Side-chain replacements in a nanobody directed at a DUF5615 protein

The target is a bacterial PIN-like protein of the DUF5615 family.

Target sequence: MKFLIDECLSPDLVAIARRKGFYESTHITWLGLQSASDWTIVPRAVEDGYVIVTNNTTDFTSLVERETIHAGLVCLNIEPAHMSLNSQKCLFEYALEQLQGEEPINEVLDITLTDKGIRAVRYEWPSRS

Starting nanobody, numbered sequentially along the chain: QVQLVESGGGLVQAGGSLRLSCAASGFTSSDYIMAWYRQAPGKEREWVAAINSRDGETRYADSVKGRFTISRDNAKNTVYLQMNSLKPEDTAVYYCNVLIILPGGSVAEYWGQGTQVTVSA

Predicted structure:
Amino acid sequence: MKFLIDECLSPDLVAIARRKGFYESTHITWLGLQSASDWTIVPRAVEDGYVIVTNNTTDFTSLVERETIHAGLVCLNIEPAHMSLNSQKCLFEYALEQLQGEEPINEVLDITLTDKGIRAVRYEWPSRS
Amino acid sequence: QVQLVESGGGLVQAGGSLRLSCAASGFTSSDYIMAWYRQAPGKEREWVAAINSRDGETRYADSVKGRFTISRDNAKNTVYLQMNSLKPEDTAVYYCNVLIILPGGSVAEYWGQGTQVTVSA
């Protein structure tokens, strides 16, 4: 399992992923994609087998829906007033605990920091009947 | 200015041993992860082993567990990969990597030029 950290999230999340054993994890800017559109990023991430990590849930869920198979999407929902390096790290560490080393193939792990704590929803995406 | 210099690659018979070295220079942080990756002909680069500078914790890919040992020279930013019981499928270019963790939560990644390891049957 390997993670691709979205441009708007701190590259320090790569250090967290690698310390947990996911040493092929990287950041968008290290692939030379720091100005690329999400339309360019998502197909490449899917082709290369990355679990995408983003704070832009709406755009990324719409884009991965177009793929026949994807390695998974992790969404870290943090209100702008609470956005910090610490909140990003906290939610990403929680996400890694929820995954238990299992690749979330065709799933979304949607994590939100609330005033009552961390709330997480995990679901198959796109939906299947 | 960060430089990673690999050495110790070569040709060895199956079942043999090699020791790779990676000397790192040009940074002052004591918080980093050094790792070895390899790329076989026609394959994607894959992670092999890593060592964390803070606690010395080591991790290994399943394909090399029990055969390879990563270690660090405590006096220098130098890491080693001891490769034992080598197999033809271990043939690859081996790359040194460092992930430097900077104060304030920034990180930077650097790669060496690679060293060839060839394991003959």

All complexes described here are computed models, and the outcomes drawn from them are predictions rather than measurements.

1. The first replacement is G105R, in the binder's CDR3, where glycine only grazes target S10, D12 and L85. The variant scores below the starting design, which remains the baseline. Arginine rests against target L85, a contact that does not explain the decline.

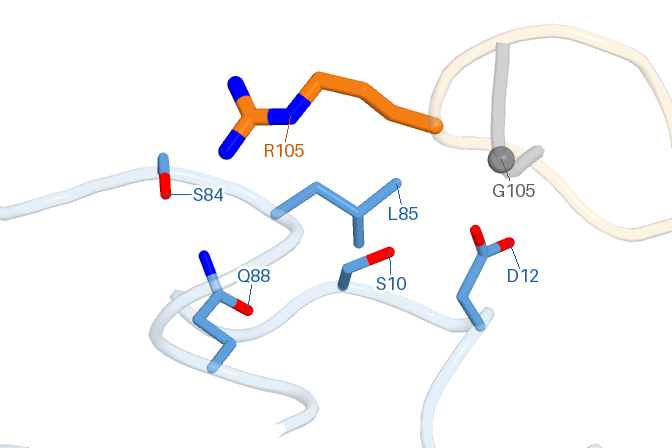
G105R near target S10, D12, S84, L85 and Q88, with the old side chain gray, the new one orange and target residues blue. Dashes in these pictures mark polar contacts in a single prediction; the discussion ignores those that don't recur across predictions.

2. D31N/G105P alters the same glycine along with D31 of CDR1, which forms a salt bridge with target R19. The pair scores far below the baseline and is dropped. No reliable binding pose emerges. Either the lost charge or a stiffened loop could be responsible, and this step cannot separate them.

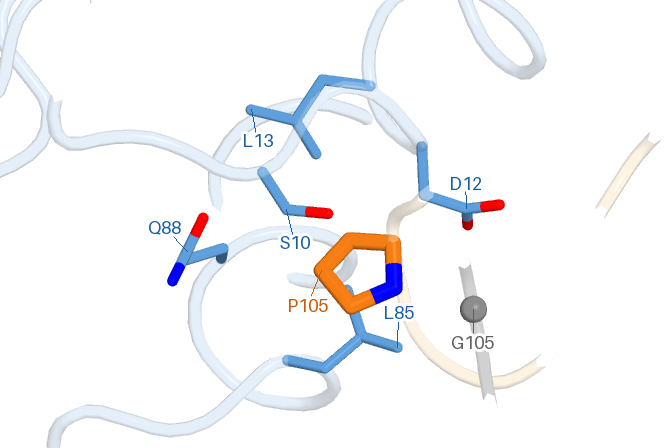
G105P, with the variant laid onto the earlier pose, near target S10, D12, L13, L85 and Q88.

3. L102R/G104N changes CDR3 at L102, which has no stable target contact, and G104, which brushes target L85. Scoring above the baseline, this variant takes its place. Neither new residue engages the target more closely, and packing is lost between binder I33 and target R19 and between binder V107 and target P11. The contacts leave the gain unexplained.

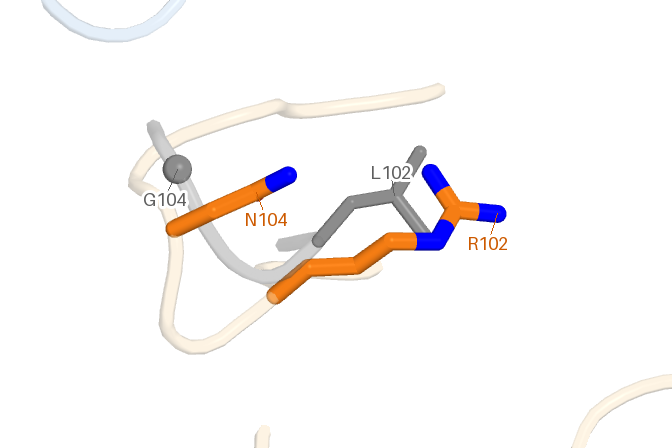
L102R/G104N, with no target residue close enough to draw.

4. R54E/N104G reverses the charge of a CDR2 arginine lying near target R19 and restores glycine where asparagine skims target L85. The result scores above the baseline and is carried forward. E54 finds no lasting partner, G104 still skims L85, and binder V107 regains target P11. Relief of repulsion between the arginines is a plausible cause, although neither replacement is tested alone.

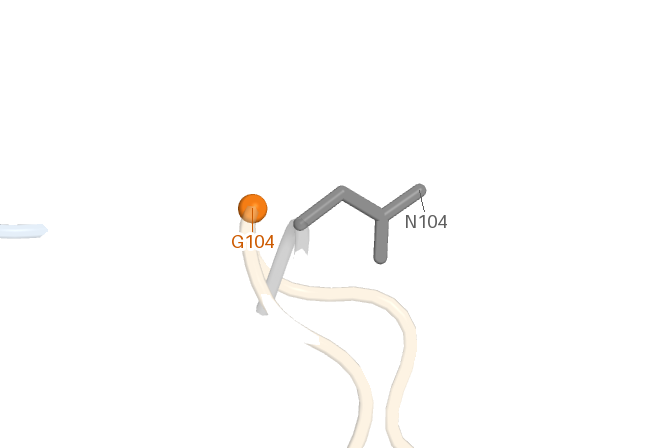
N104G, with no target residue within drawing range.

5. E109P replaces a CDR3 glutamate that forms a salt bridge with target R18 and lies against target W30. It scores far below the baseline and is discarded. The complex cannot be modelled with confidence. Proline has no charge to offer R18 and also constrains the backbone, and either effect may matter.

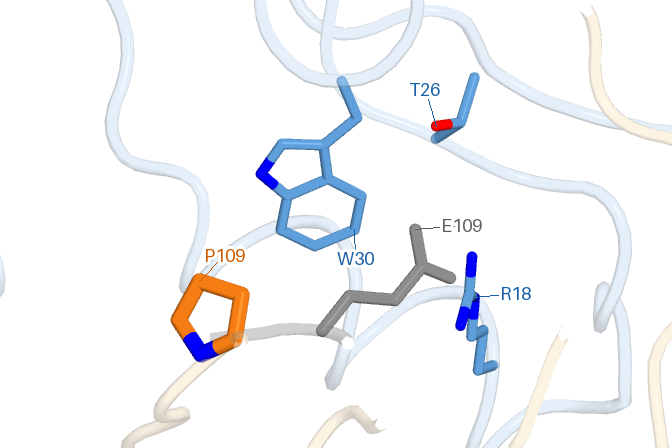
E109P with target R18, T26 and W30.

6. In CDR1, I33M lengthens a side chain that sits against target R19 in the current model. The variant scores below the baseline, so isoleucine stays. Methionine reaches target R18, R19 and Y23, while the salt bridge from binder framework residue E44 to target K2 disappears. Accommodating the longer chain may shift the binder at a cost elsewhere.

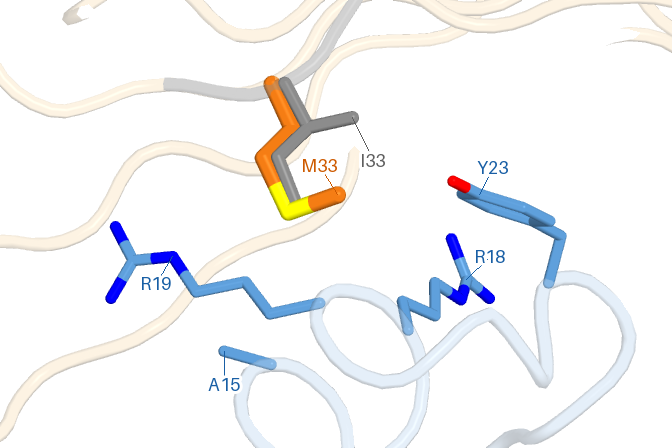
I33M with target A15, R18, R19 and Y23.

7. R59L/L99M exchanges a CDR2 arginine resting on target Y23 and a CDR3 leucine resting on target A15 and W30. Together they score far below the baseline, and neither is kept. L59 retains Y23, M99 adds target V14 and R18, and binder E54 gains a salt bridge to target R19. These broader contacts do not account for the fall, which cannot be assigned to either replacement.

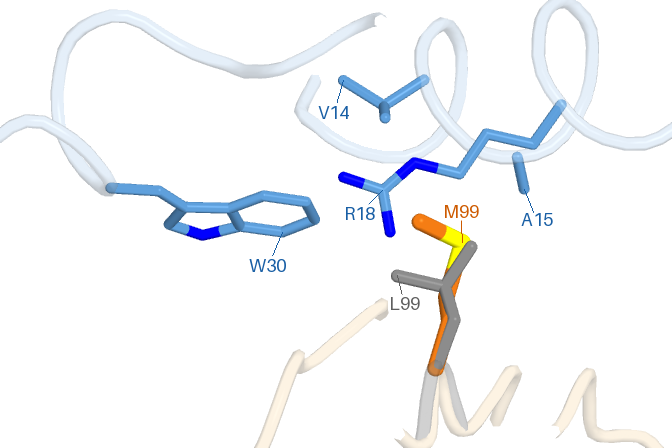
L99M with target V14, A15, R18 and W30.

8. V107L enlarges the CDR3 valine nestled against target P11, D12 and W30. This step scores far below the baseline and is not retained. The model yields no dependable pose. Since both residues are hydrophobic, shape is the likely issue: the site seems to suit a short, beta-branched side chain.

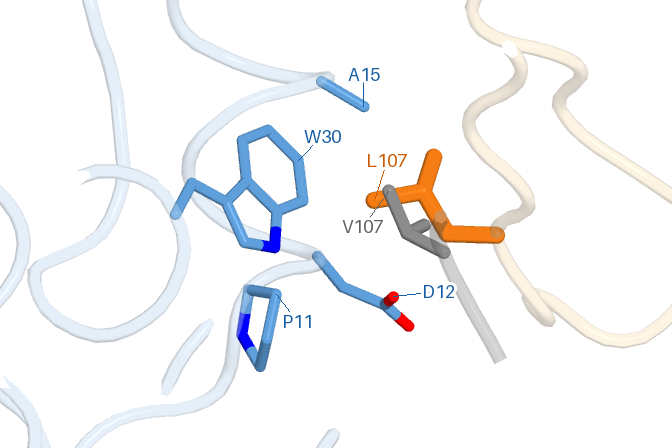
V107L with target P11, D12, A15 and W30.

9. L99N/S106N places asparagines in CDR3, where L99 contacts target A15 and W30 and S106 just reaches target D12. The baseline stands, as the pair scores far below it. Again the binder cannot be placed reliably. A polar amide probably suits the nonpolar A15 and W30 surface poorly, though S106N may contribute.

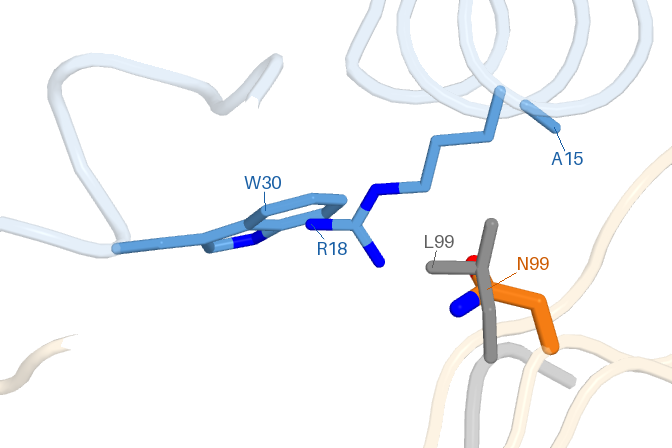
L99N with target A15, R18 and W30.

10. N52D introduces a negative charge in CDR2, where asparagine lightly touches target R19 and Y23. It scores above the baseline and becomes the new one. Aspartate forms a salt bridge with R19, which binder D31 also engages. The gain likely comes from adding a complementary charge with almost no change in size.

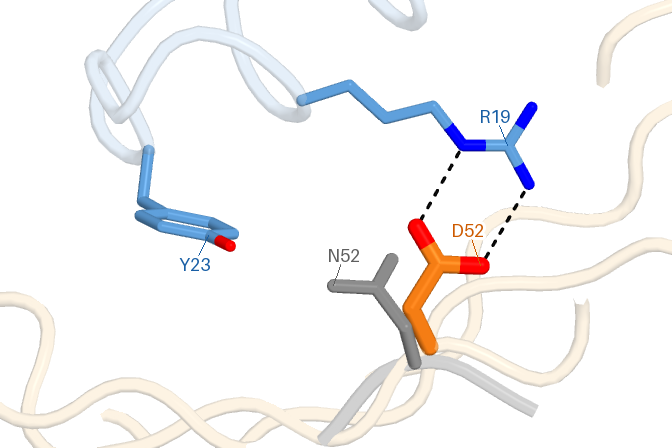
N52D with target R19 and Y23.

11. R59Q/V107L alters binder R59, which hydrogen-bonds to the backbone of target R19 and leans on target Y23, and binder V107, seated against target P11, D12 and W30. The combination scores far below the baseline and is set aside. Q59 packs against and hydrogen-bonds to Y23 but loses the backbone bond, while L107 keeps valine's partners. Given step 8, leucine could suffice to explain the drop, leaving glutamine's effect uncertain.

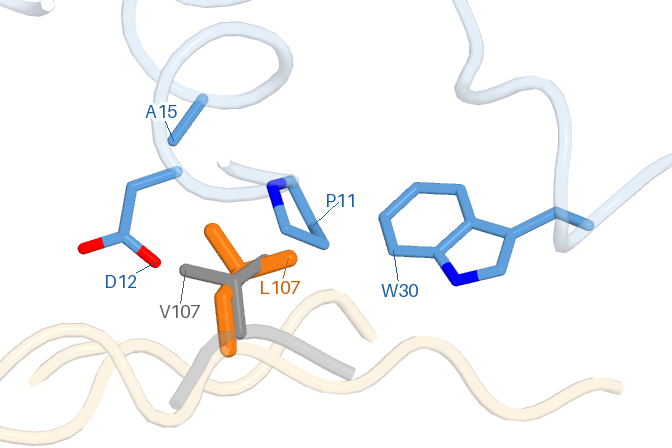
V107L with target P11, D12, A15 and W30.

12. D31E/L99I lengthens the binder aspartate paired with target R19 and moves the branch of the leucine lying on target A15 and W30. The variant scores about level with the baseline, which is retained. E31 preserves the salt bridge and also packs against R19, and I99 adds target R18 to leucine's partners. Conserving charge and hydrophobicity appears sufficient here, although opposing effects could cancel.

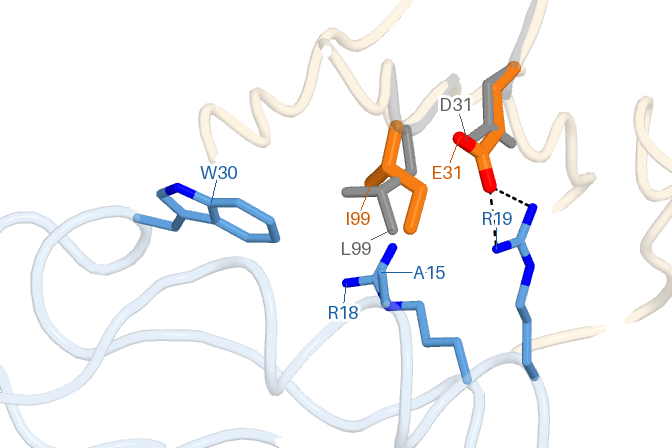
D31E/L99I with target A15, R18, R19 and W30.

13. V107M puts a long, flexible side chain in place of the valine against target P11, D12 and W30. It scores below the baseline, and valine remains. Methionine holds those contacts and extends to target A15. Its flexibility may make the extra bulk less costly than leucine's, but the site still appears to prefer a compact residue.

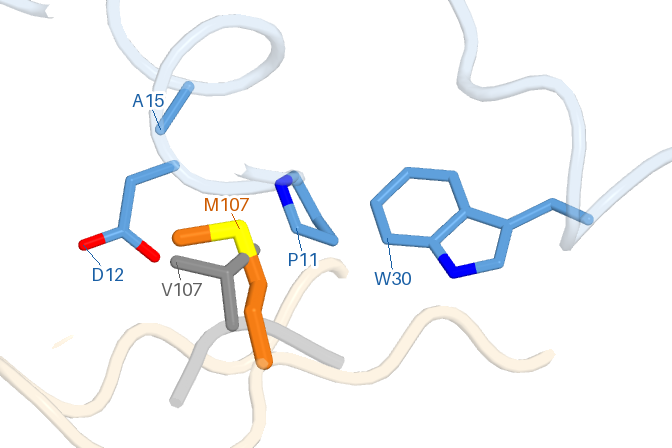
V107M with target P11, D12, A15 and W30.

14. A108D adds charge at a CDR3 position in marginal contact with target W30. Scoring roughly even with the baseline, it is not adopted. Aspartate stays just as peripheral, while binder L99 picks up target R18. The side chain at 108 probably contributes little to the interface.

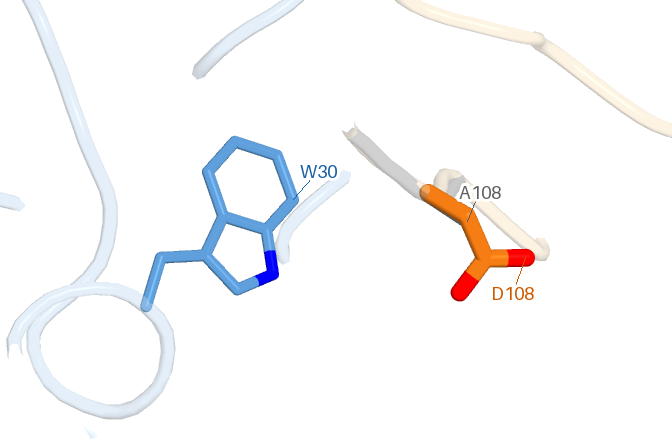
A108D with target W30.

15. G105P now comes alone, replacing the glycine that grazes target S10, D12 and L85. It scores on a par with the baseline, which stays unchanged. Proline makes no persistent contact. Elsewhere, binder L99 meets target R18, binder V107 gains a backbone hydrogen bond to target D12, and binder R102 approaches the like-charged target K89. This tolerance points to D31N as the likelier cause of the fall in step 2, although the baseline has since changed.

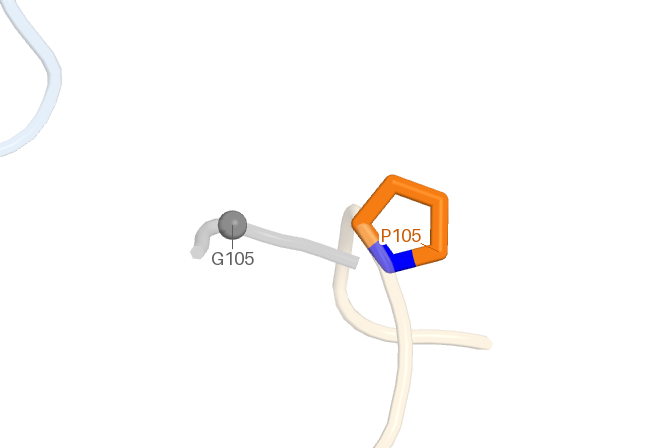
G105P, with the old binder laid onto the new pose and no target residue near enough to draw.

16. G105D/E109M changes the same lightly engaged glycine and the CDR3 glutamate that pairs with target R18 and rests on target W30. The variant scores below the baseline and is dropped. D105 hydrogen-bonds to target S10, and M109 keeps W30 but loses the salt bridge. Binder Y37 gains a hydrogen bond to target R18, and binder L99 reaches target V14. As in step 5, losing the charge at 109 is a plausible cause, but G105D may share responsibility.

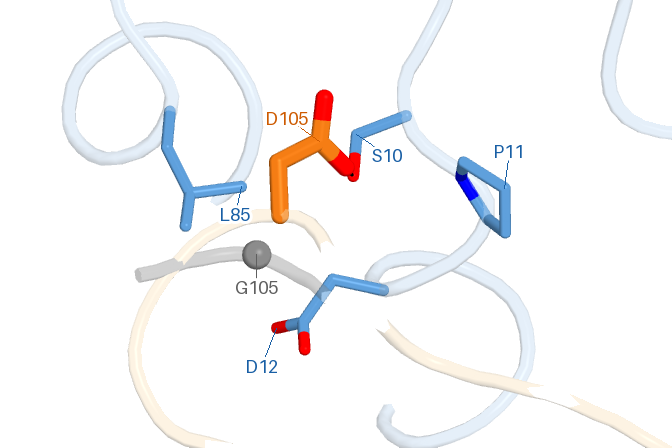
G105D with target S10, P11, D12 and L85.

The best design overall is that of step 10, which carries N52D/R54E/L102R. It scores far above the starting nanobody, and its interface is predicted with confidence.

Final sequence: QVQLVESGGGLVQAGGSLRLSCAASGFTSSDYIMAWYRQAPGKEREWVAAIDSEDGETRYADSVKGRFTISRDNAKNTVYLQMNSLKPEDTAVYYCNVLIIRPGGSVAEYWGQGTQVTVSA

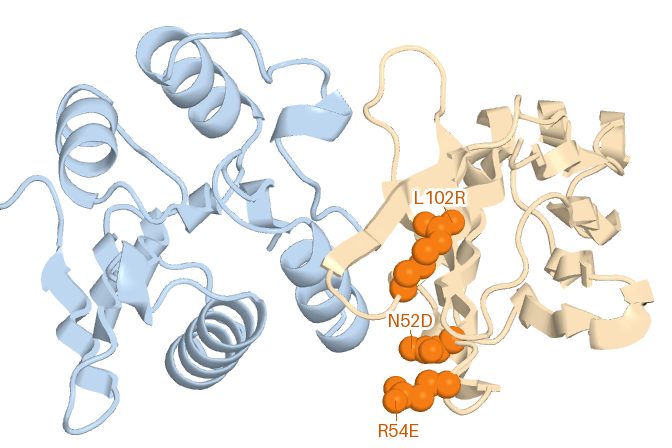
The final complex, with the target pale blue, the binder pale orange and side chains that differ from the start as orange spheres.

The predictions favor a binder that meets the target's helical R18 and R19 with acidic side chains. Binder D31 and D52 pair with R19, and E109 pairs with R18. Glutamate appears acceptable at 31, and a positive charge at 54 is probably best avoided. Binder R102 is carried along without an evident interface role.

Around target W30, the models favor hydrophobic residues of fitting size: leucine or perhaps isoleucine at binder position 99, I101 against target A15, and a compact valine at 107. Target Y23 is held by binder Y37, W47, A50 and R59, and binder E44 pairs with target K2. Of this last group only R59 is varied, never alone, and its hydrogen bond to the backbone of target R19 argues for keeping it.

Peripheral binder positions tolerate proline at 105 and aspartate at 108 without predicted benefit. The predictions disfavor arginine at 105, leucine or methionine at 107, methionine at 33 and proline at 109, as well as the combinations that neutralize D31 or E109 or make position 99 polar. Matching charge and size appears to count for more than reaching additional target residues.